Mutating a minibinder against an LpdD-like protein

The target is the LpdD-like chaperone-like domain-containing protein from Paucilactobacillus wasatchensis, or possibly one domain of it.

Target sequence: MNVVVRFNVTKENYTMTAEVRTVGPDLTITVTGGDNPHVGTITAITDGTDFQTIQYPSHDGRLHKDNFISERIARQIQHHLTGSATVMAGVHVNHITKKQIAAAAPMSDNLAKQINDWLQQHPIEVKQPIYYGKNEQPH

Starting binder sequence: SLNFTDEEIEAMKKEFAERMDKYDEPDGLDILEIVIPLGLKYRNGGIEPGDISLRSPLLTSEEIEDLVEILMDYYENQ

The two are predicted to dock like this:
């Protein structure tokens, strides 16, 4: 059983939304916003490892830079993880202004704070796996 | 206030303009790919950050907002 929750932040006339889904002890987080939401980057992190990021190519031949968002959120939630997190991001604002570009930083921080507050209020229960022993037979 | 000297800000403006000119029509988050390494460089005494991972200090959101405003205003008005 998994929980889905959404958090929003609006600044400079655009909105970022983080959809957080629990998968046992782990999280998937999808951050989208602006006029053409997408998935441009994936950042993988655990409570004990450095992150790794994949940037998808865009049609102009450059890599998506949404890792600014996915990495910034991953860095800030790491200390509250009980397992892994996969943070996906895709935010695009048509004719983006310099104020909207700059706002991506505080907007990412705001979403990370909302996620961390939620994790602290809803502790994820880690269930131990059940394993079968070799030659598990009643005698 | 910013935590960079006036000399560092002037150096950042010059380098920002050079990097913007080399970037083939940067837009959106491409701008942050230019601004953030410059902020980290001058936070680190003018030494290029290289491929610094999450272990590097993050610029605060206030620092990023200030740098974007200052550097973009300079570039747009020169």
């Amino acid at each position: 059983m998994n929980v889905v929750v959404r958090f929003n932040v609006t600044k400079e006339n655009y909105t970022m939304t983080a959809e957080v889904r629990t998968v046992g002890p782990d999280l998937t987080i999808t951050v989208t916003g602006g006029d053409n939401p997408h998935v441009g980057t994936i950042t993988a992190i655990t409570d004990g490892t450095d992150f790794q990021t994949i940037q998808y190519p865009s049609h102009d031949g450059r890599l998506h830079k949404d890792n600014f968002i996915s990495e910034r959120i991953a860095r800030q939630i790491q200390h509250h993880l009980t397992g892994s997190a996969t943070v996906m991001a895709g935010v695009h604002v048509n004719h983006i202004t310099k104020k909207q570009i700059a706002a991506a930083a505080p907007m990412s921080d705001n979403l990370a704070k909302q996620i961390n507050d939620w994790l602290q209020q809803h502790p994820i229960e880690v269930k131990q796996p059940i394993y079968y022993g070799k030659n598990e037979q009643p005698h | 206030s910013l935590n960079f000297t006036d000399e560092e800000i002037e150096a950042m403006k010059k380098e920002f303009a050079e990097r913007m000119d080399k970037y083939d029509e940067p837009d959106g988050l491409d701008i942050l790919e230019i601004v953030i390494p410059l902020g980290l460089k001058y936070r680190n005494g003018g030494i290029e950050p290289g491929d610094i991972s999450l272990r590097s200090p993050l610029l605060t959101s206030e620092e990023i907002e200030d740098l974007v405003e200052i550097l973009m205003d300079y570039y747009e008005n020169q």

All structures and changes in binding described here are computed predictions, not measurements.

1. Q: What do p.Ile36Val, p.Pro49Ile, p.Pro57Trp and p.Thr60Ser do to the starting binder? Ile36, in its second helix, packs against target Phe68. In its loops, Thr60 grazes target Arg72, while Pro49 and Pro57 make no lasting contact. A: The design is favored by the calculation and becomes the best design so far. Val36 and Ser60 keep the old contacts, Ile49 stays clear of the target, and Trp57 now lies against target Phe51, Glu71 and Arg75. Binder Ser56 gains packing and a hydrogen bond with target Phe68, plus a backbone hydrogen bond to target Arg72. Meanwhile, binder Leu54 leaves target Phe51 and Arg75, and binder Tyr23 loses its hydrogen bond to target Lys65. A broad indole ring suits aromatic and arginine neighbors, so Trp57 plausibly helps, though no mutation is tested alone.

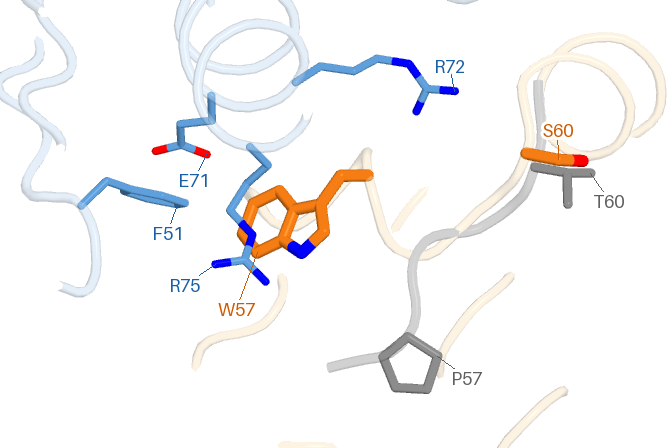
Binder mutations p.Pro57Trp and p.Thr60Ser, with old side chains in gray, new ones in orange, and target Phe51, Glu71, Arg72 and Arg75 in blue. Here and below, any dashes link polar atoms that lie close in one sampled model; the text counts only contacts that most of the models share.

2. Q: How does the best design so far respond to p.Asp30Glu and p.Glu69Tyr? Asp30, in the second helix, forms salt bridges with target Arg62 and Lys65. Glu69, in the fourth, brushes target Lys98. A: The pair is strongly disfavored by the calculation and is dropped. No reliable bound structure emerges. Glu30 preserves the charge, whereas Tyr69 removes an acid near a lysine, which may matter more.

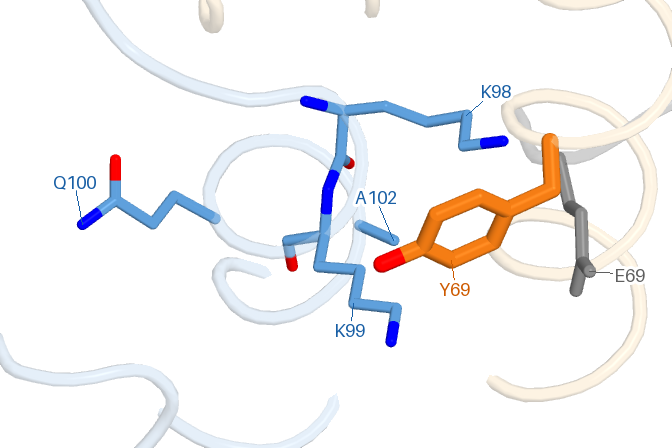
Binder mutation p.Glu69Tyr, shown with target Lys98, Lys99, Gln100 and Ala102.

3. Q: What about p.Leu29Phe, p.Gly50Ser, p.Leu54Tyr and p.Glu65Gln? Binder Leu29 rests on target Lys65, Asp66 and Phe68, and binder Glu65 on target Ala102 and Pro106. In the third helix, Leu54 meets target Asn67 and Gly50 has no regular partner. A: Strongly disfavored by the calculation, this design is set aside. Its placement on the target is uncertain. Aromatic rings may fit poorly where the leucines sat, but the four effects cannot be separated.

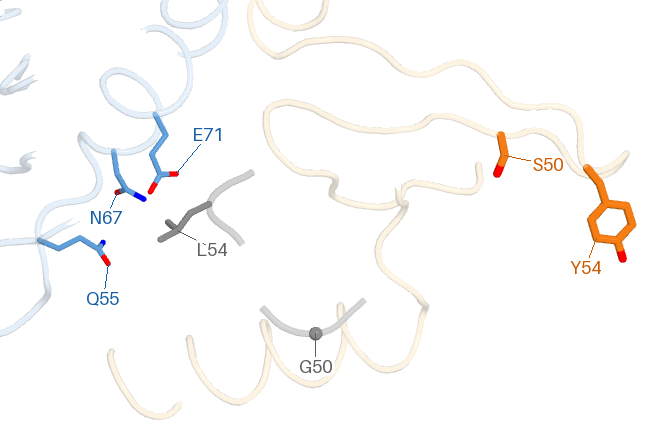
Binder mutations p.Leu54Tyr and p.Gly50Ser, shown with target Gln55, Asn67 and Glu71.

4. Q: Where do p.Glu25Met, p.Asp30Glu, p.Leu32Phe and p.Asp73Ile lead? The backbone of loop residue Glu25 hydrogen-bonds to target Arg62, and Asp30 pairs with target Arg62 and Lys65. Leu32 packs against target Phe68 and Ile101, while Asp73 forms a salt bridge with target Lys98. A: The combination is heavily disfavored by the calculation and is not kept. The model settles on no convincing complex. Isoleucine cannot make a salt bridge, and Phe32 may crowd a hydrophobic patch that leucine fits.

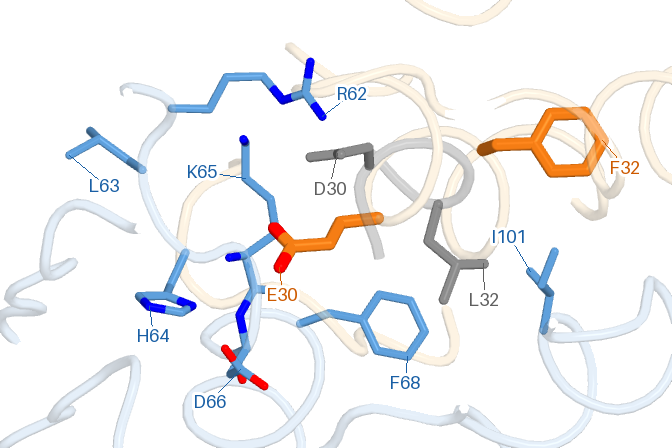
Binder mutations p.Asp30Glu and p.Leu32Phe, shown with target Arg62, Lys65, Phe68 and Ile101.

5. Q: What happens with the loop mutations p.Tyr23Arg and p.Asp27Glu? Tyr23 lies against target Arg62, and Asp27 just reaches target His92. A: This design is disfavored by the calculation by a wide margin and goes no further. It has no dependable pose. Trading an aromatic ring for a positive charge beside an arginine could replace useful packing with repulsion.

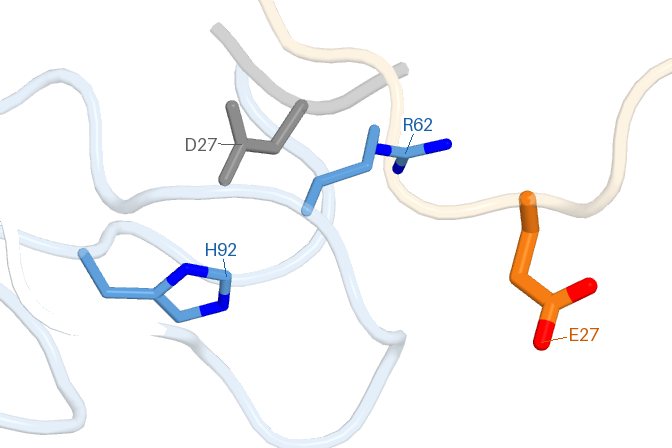
Binder mutation p.Asp27Glu, shown with target Arg62 and His92.

6. Q: How do p.Leu32Val, p.Leu54Gly, p.Glu69Gln and p.Asp73Asn fare? Leu32 contacts target Phe68 and Ile101, and Leu54 contacts target Asn67. Asp73 pairs with target Lys98, which Glu69 touches lightly. A: They are strongly disfavored by the calculation, and the best design so far stands. The binder cannot be placed with confidence. Shrinking both leucines probably costs packing, while the amides remove negative charge around target Lys98.

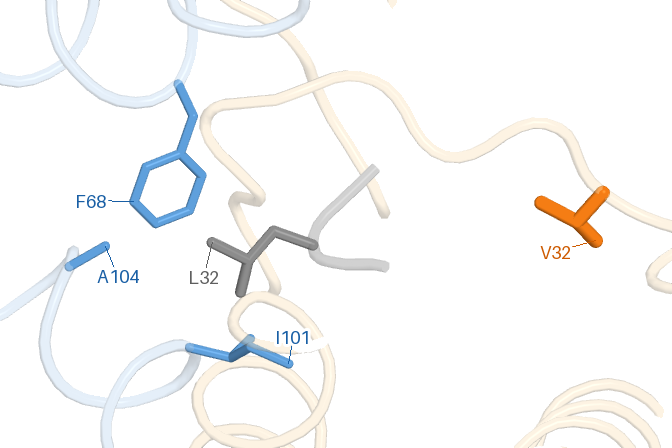
Binder mutation p.Leu32Val, shown with target Phe68, Ile101 and Ala104.

7. Q: And p.Leu54Asn with p.Asp73Asn? Again, Leu54 starts against target Asn67, and Asp73 in a salt bridge with target Lys98. A: This pair is sharply disfavored by the calculation and is discarded. No trustworthy pose results. Asparagine resembles aspartate in shape but lacks its charge, so the salt bridge may be important. Losing the hydrophobic side chain at position 54 is an equally possible cause.

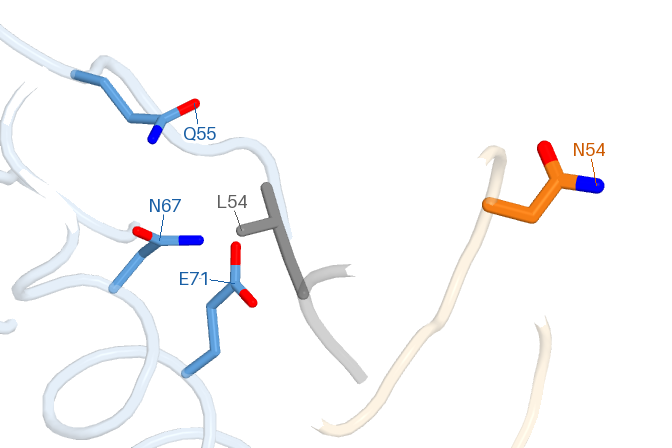
Binder mutation p.Leu54Asn, shown with target Gln55, Asn67 and Glu71.

8. Q: What follows from p.Glu33Trp, p.Ser60Asp, p.Glu69Thr and p.Met72Asp? Glu33, in the second helix, packs against target Lys65 and forms a salt bridge with it. Ser60 skims target Arg72. Met72 rests on target Lys98, with Glu69 at the fringe. A: The design is strongly disfavored by the calculation and is left behind. Trp33 still packs against target Lys65 but cannot pair with its charge. Asp60 remains marginal, and Thr69 loses touch. Target Lys98 gains a salt bridge from Asp72 and packing from binder Tyr75, but loses binder Asp73, and binder Val68 parts from target Ile101. The new salt bridge apparently only replaces an old one, leaving the other losses uncompensated.

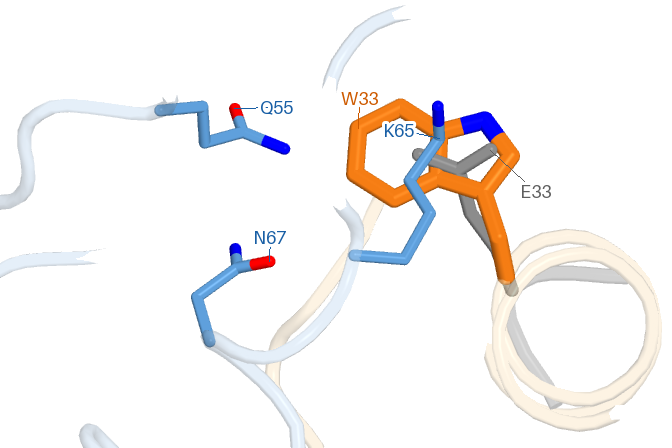
Binder mutation p.Glu33Trp, shown with target Gln55, Lys65 and Asn67.

9. Q: What if two acids in the second helix trade lengths, through p.Asp30Glu and p.Glu33Asp? Asp30 forms salt bridges with target Arg62 and Lys65, while Glu33 both packs and pairs with that lysine. A: The exchange is favored by the calculation, making this the best design so far. Glu30 now pairs only with target Arg62, and Asp33 keeps both interactions with target Lys65. Binder Leu29 gains packing on target Ile69, and binder Val68 on target Lys98, where binder Asp73 loses its packing but keeps its salt bridge. Giving each acid its own partner may let the helix sit better. The result also suggests that Glu30 was not by itself the trouble in designs 2 and 4, although those had Glu33.

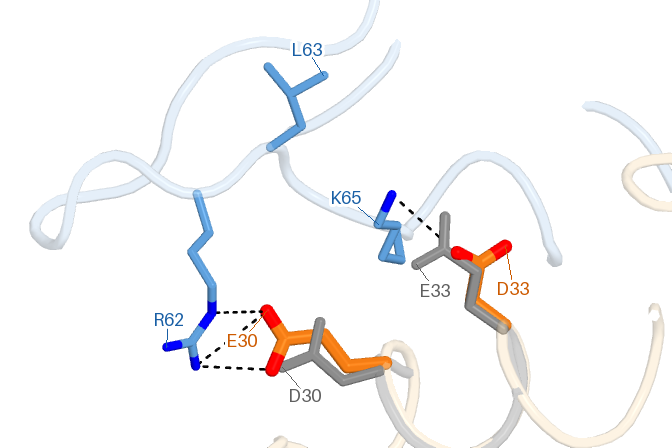
Binder mutations p.Asp30Glu and p.Glu33Asp, shown with target Arg62, Leu63 and Lys65.

10. Q: How does this updated binder take p.Glu25Pro, p.Asp27Gln, p.Leu54Met and p.Arg55Glu? Glu25, Asp27 and Leu54 only graze target Arg62, His92 and Glu71, respectively. Arg55 has no persistent contact. A: The set is heavily disfavored by the calculation and is not adopted. The complex is poorly defined, and such faint contacts do not explain why. Proline might distort the loop that approaches target Arg62.

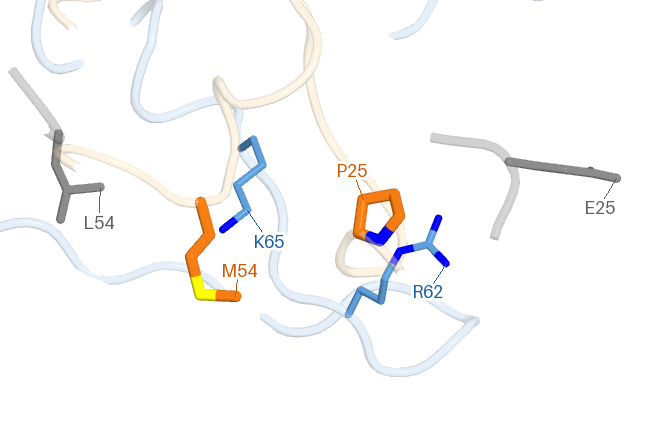
Binder mutations p.Leu54Met and p.Glu25Pro, shown with target Arg62 and Lys65.

11. Q: What is the effect of p.Ser56Asp and p.Val68Tyr? Loop residue Ser56 packs against target Phe68 and makes a backbone hydrogen bond to target Arg72. Val68, in the fourth helix, nestles against target Lys98, Ile101 and Ala102. A: The design is strongly disfavored by the calculation and is dropped. No clear binding arrangement is found. Tyrosine may be too large for the valine's site, and a charge beside target Phe68 could be costly to bury.

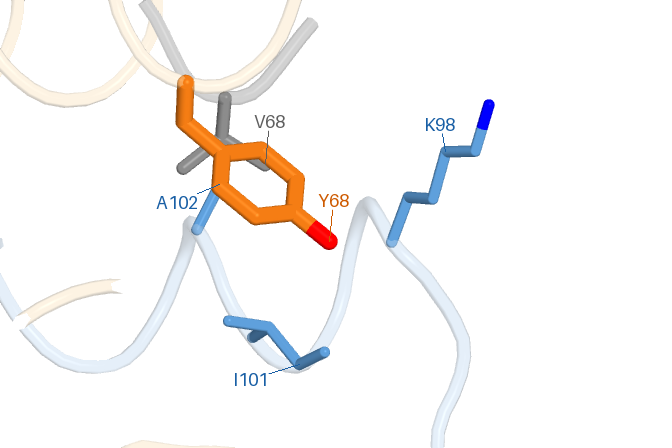
Binder mutation p.Val68Tyr, shown with target Lys98, Ile101 and Ala102.

12. Q: What comes of p.Asp33Pro and p.Ser61Gln? Asp33 packs and pairs with target Lys65, and Ser61, in the fourth helix, sits against target Ala105 and Pro106. A: Strongly disfavored by the calculation, neither mutation is carried forward. The pose is unreliable. Proline removes the acid and tends to disrupt helices, while glutamine may need more room than serine's site offers.

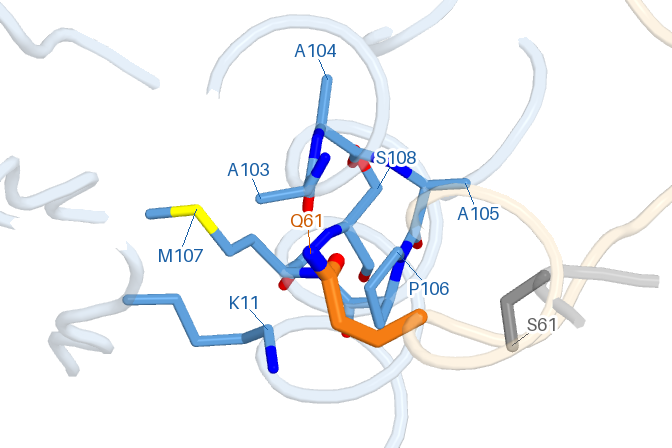
Binder mutation p.Ser61Gln, shown with target Lys11, Ala104, Ala105 and Pro106.

13. Q: How do p.Gly28Lys, p.Leu32Tyr, p.Ser60Asp and p.Glu65Ala work together? Gly28 brushes target Ile96 and Ile101, and Ser60 brushes target Arg72. Leu32 packs against target Phe68 and Ile101, and Glu65 against target Ala102 and Pro106. A: They are sharply disfavored by the calculation and are discarded. The model cannot seat the binder reliably. Lys28 and Tyr32 bring bulk and polarity to a hydrophobic surface, and Ala65 probably gives up packing.

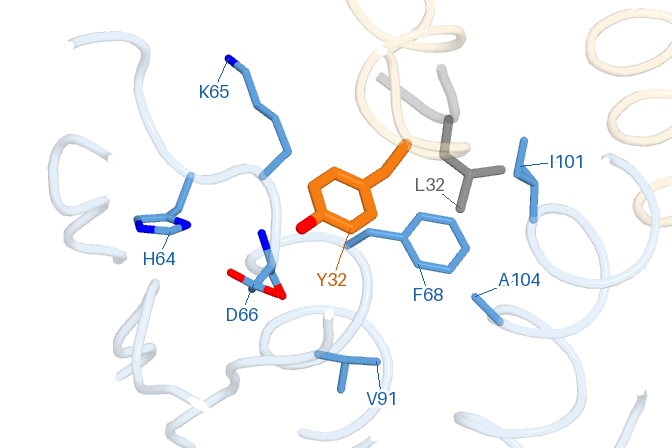
Binder mutation p.Leu32Tyr, shown with target Lys65, Phe68, Val91 and Ile101.

14. Q: What about p.Leu32Tyr alongside p.Leu59Ile, p.Ser61Lys and p.Glu65Asp? Leu32 touches target Phe68 and Ile101, and the backbone of Leu59 hydrogen-bonds to target Arg72. Ser61 and Glu65 share target Pro106, also meeting target Ala105 and Ala102, respectively. A: This design is disfavored by the calculation by a large margin and is not kept. Its bound structure is uncertain. Tyr32 and Lys61 may crowd their sites, while Asp65 may be too short to pack as glutamate does.

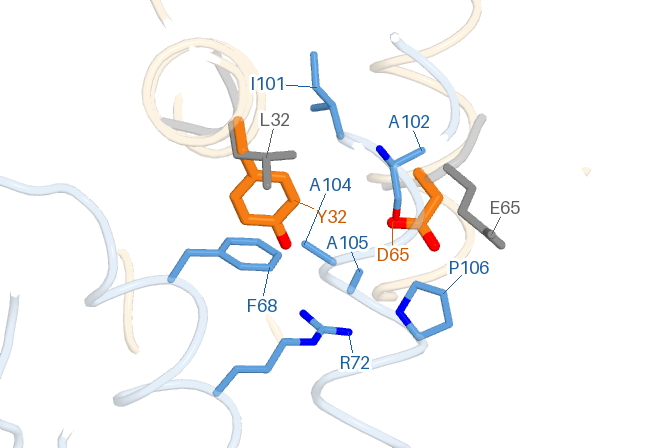
Binder mutations p.Leu32Tyr and p.Glu65Asp, shown with target Phe68, Ile101, Ala102 and Pro106.

15. Q: How does the fourth helix respond to p.Ser61Pro and p.Val68Ala? Ser61 lies against target Ala105 and Pro106, and Val68 against target Lys98, Ile101 and Ala102. A: The pair is strongly disfavored by the calculation, so the best design so far is unchanged. There is no credible pose to inspect. Alanine may leave a gap, and proline may alter the start of the helix. Together with design 11, this hints that position 68 needs something near valine's size.

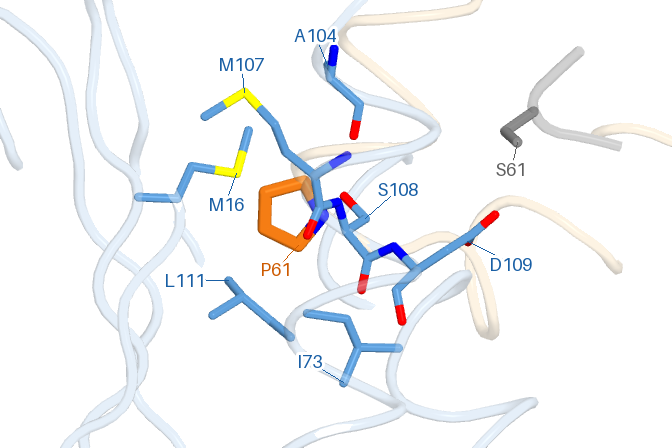
Binder mutation p.Ser61Pro, shown with target Ala104, Met107, Ser108 and Asp109.

16. Q: What do p.Glu25Arg, p.Glu30Asp, p.Leu32Ile and p.Asp33Asn do? Glu30 forms a salt bridge with target Arg62, which Glu25 only skims. Leu32 packs against target Phe68 and Ile101, and Asp33 packs and pairs with target Lys65. A: The design is heavily disfavored by the calculation and is set aside. Arg25 makes a backbone hydrogen bond to target Arg62, while Asp30 and Ile32 keep their predecessors' partners. Asn33 still touches target Lys65 but loses the salt bridge, and binder Val68 slips from target Lys98. As in design 8, losing the acid at position 33 is a likely contributor, and Arg25 adds positive charge near an already basic patch.

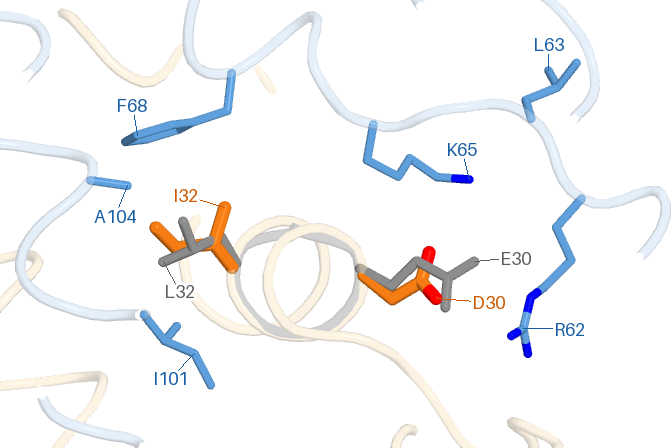
Binder mutations p.Leu32Ile and p.Glu30Asp, shown with target Arg62, Lys65, Phe68 and Ile101.

The best design overall is design 9, which carries p.Asp30Glu, p.Glu33Asp, p.Ile36Val, p.Pro49Ile, p.Pro57Trp and p.Thr60Ser. The calculation strongly favors it over the start, and its interface is predicted with confidence.

Final binder sequence: SLNFTDEEIEAMKKEFAERMDKYDEPDGLEILDIVVPLGLKYRNGGIEIGDISLRSWLLSSEEIEDLVEILMDYYENQ

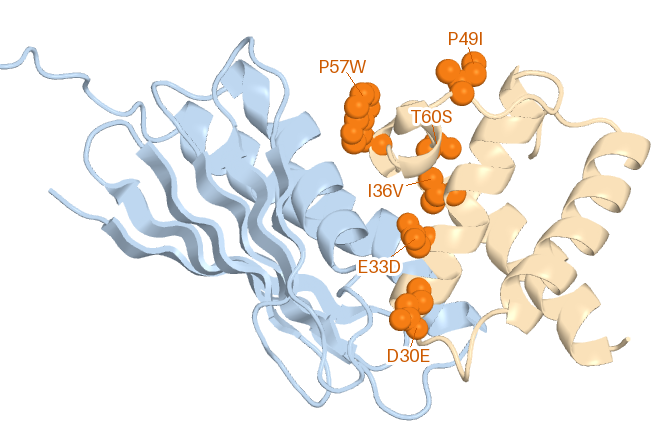
The final complex, with the target in pale blue, the binder in pale orange, and side chains that differ from the start as orange spheres.

What does this target want from a binder? The predictions favor medium-sized hydrophobic side chains over target Phe68, Ile101 and their neighbors, supplied by binder Leu29, Ile31, Leu32, Val36, Ile64 and Val68. They also favor acids facing the target's basic residues: Glu30 for target Arg62, Asp33 for target Lys65, and Asp73 for target Lys98. Binder Tyr23 adds packing on target Arg62, as Met72 does on target Lys98.

The favored binder also lays a large aromatic residue, Trp57, against target Phe51, Glu71 and Arg75, while the backbone at Ser56 and Leu59 holds target Arg72. Its small Ser61 and longer Glu65 fit around target Pro106.

The predictions argue against neutralizing binder position 33 or 73, resizing position 68, enlarging Ser61, shortening Glu65, or putting proline in the contacting helices. Every design that replaces Leu32 or Leu54 is disfavored too. Because these mutations always come in groups, each warning is an inference about a position rather than an isolated effect.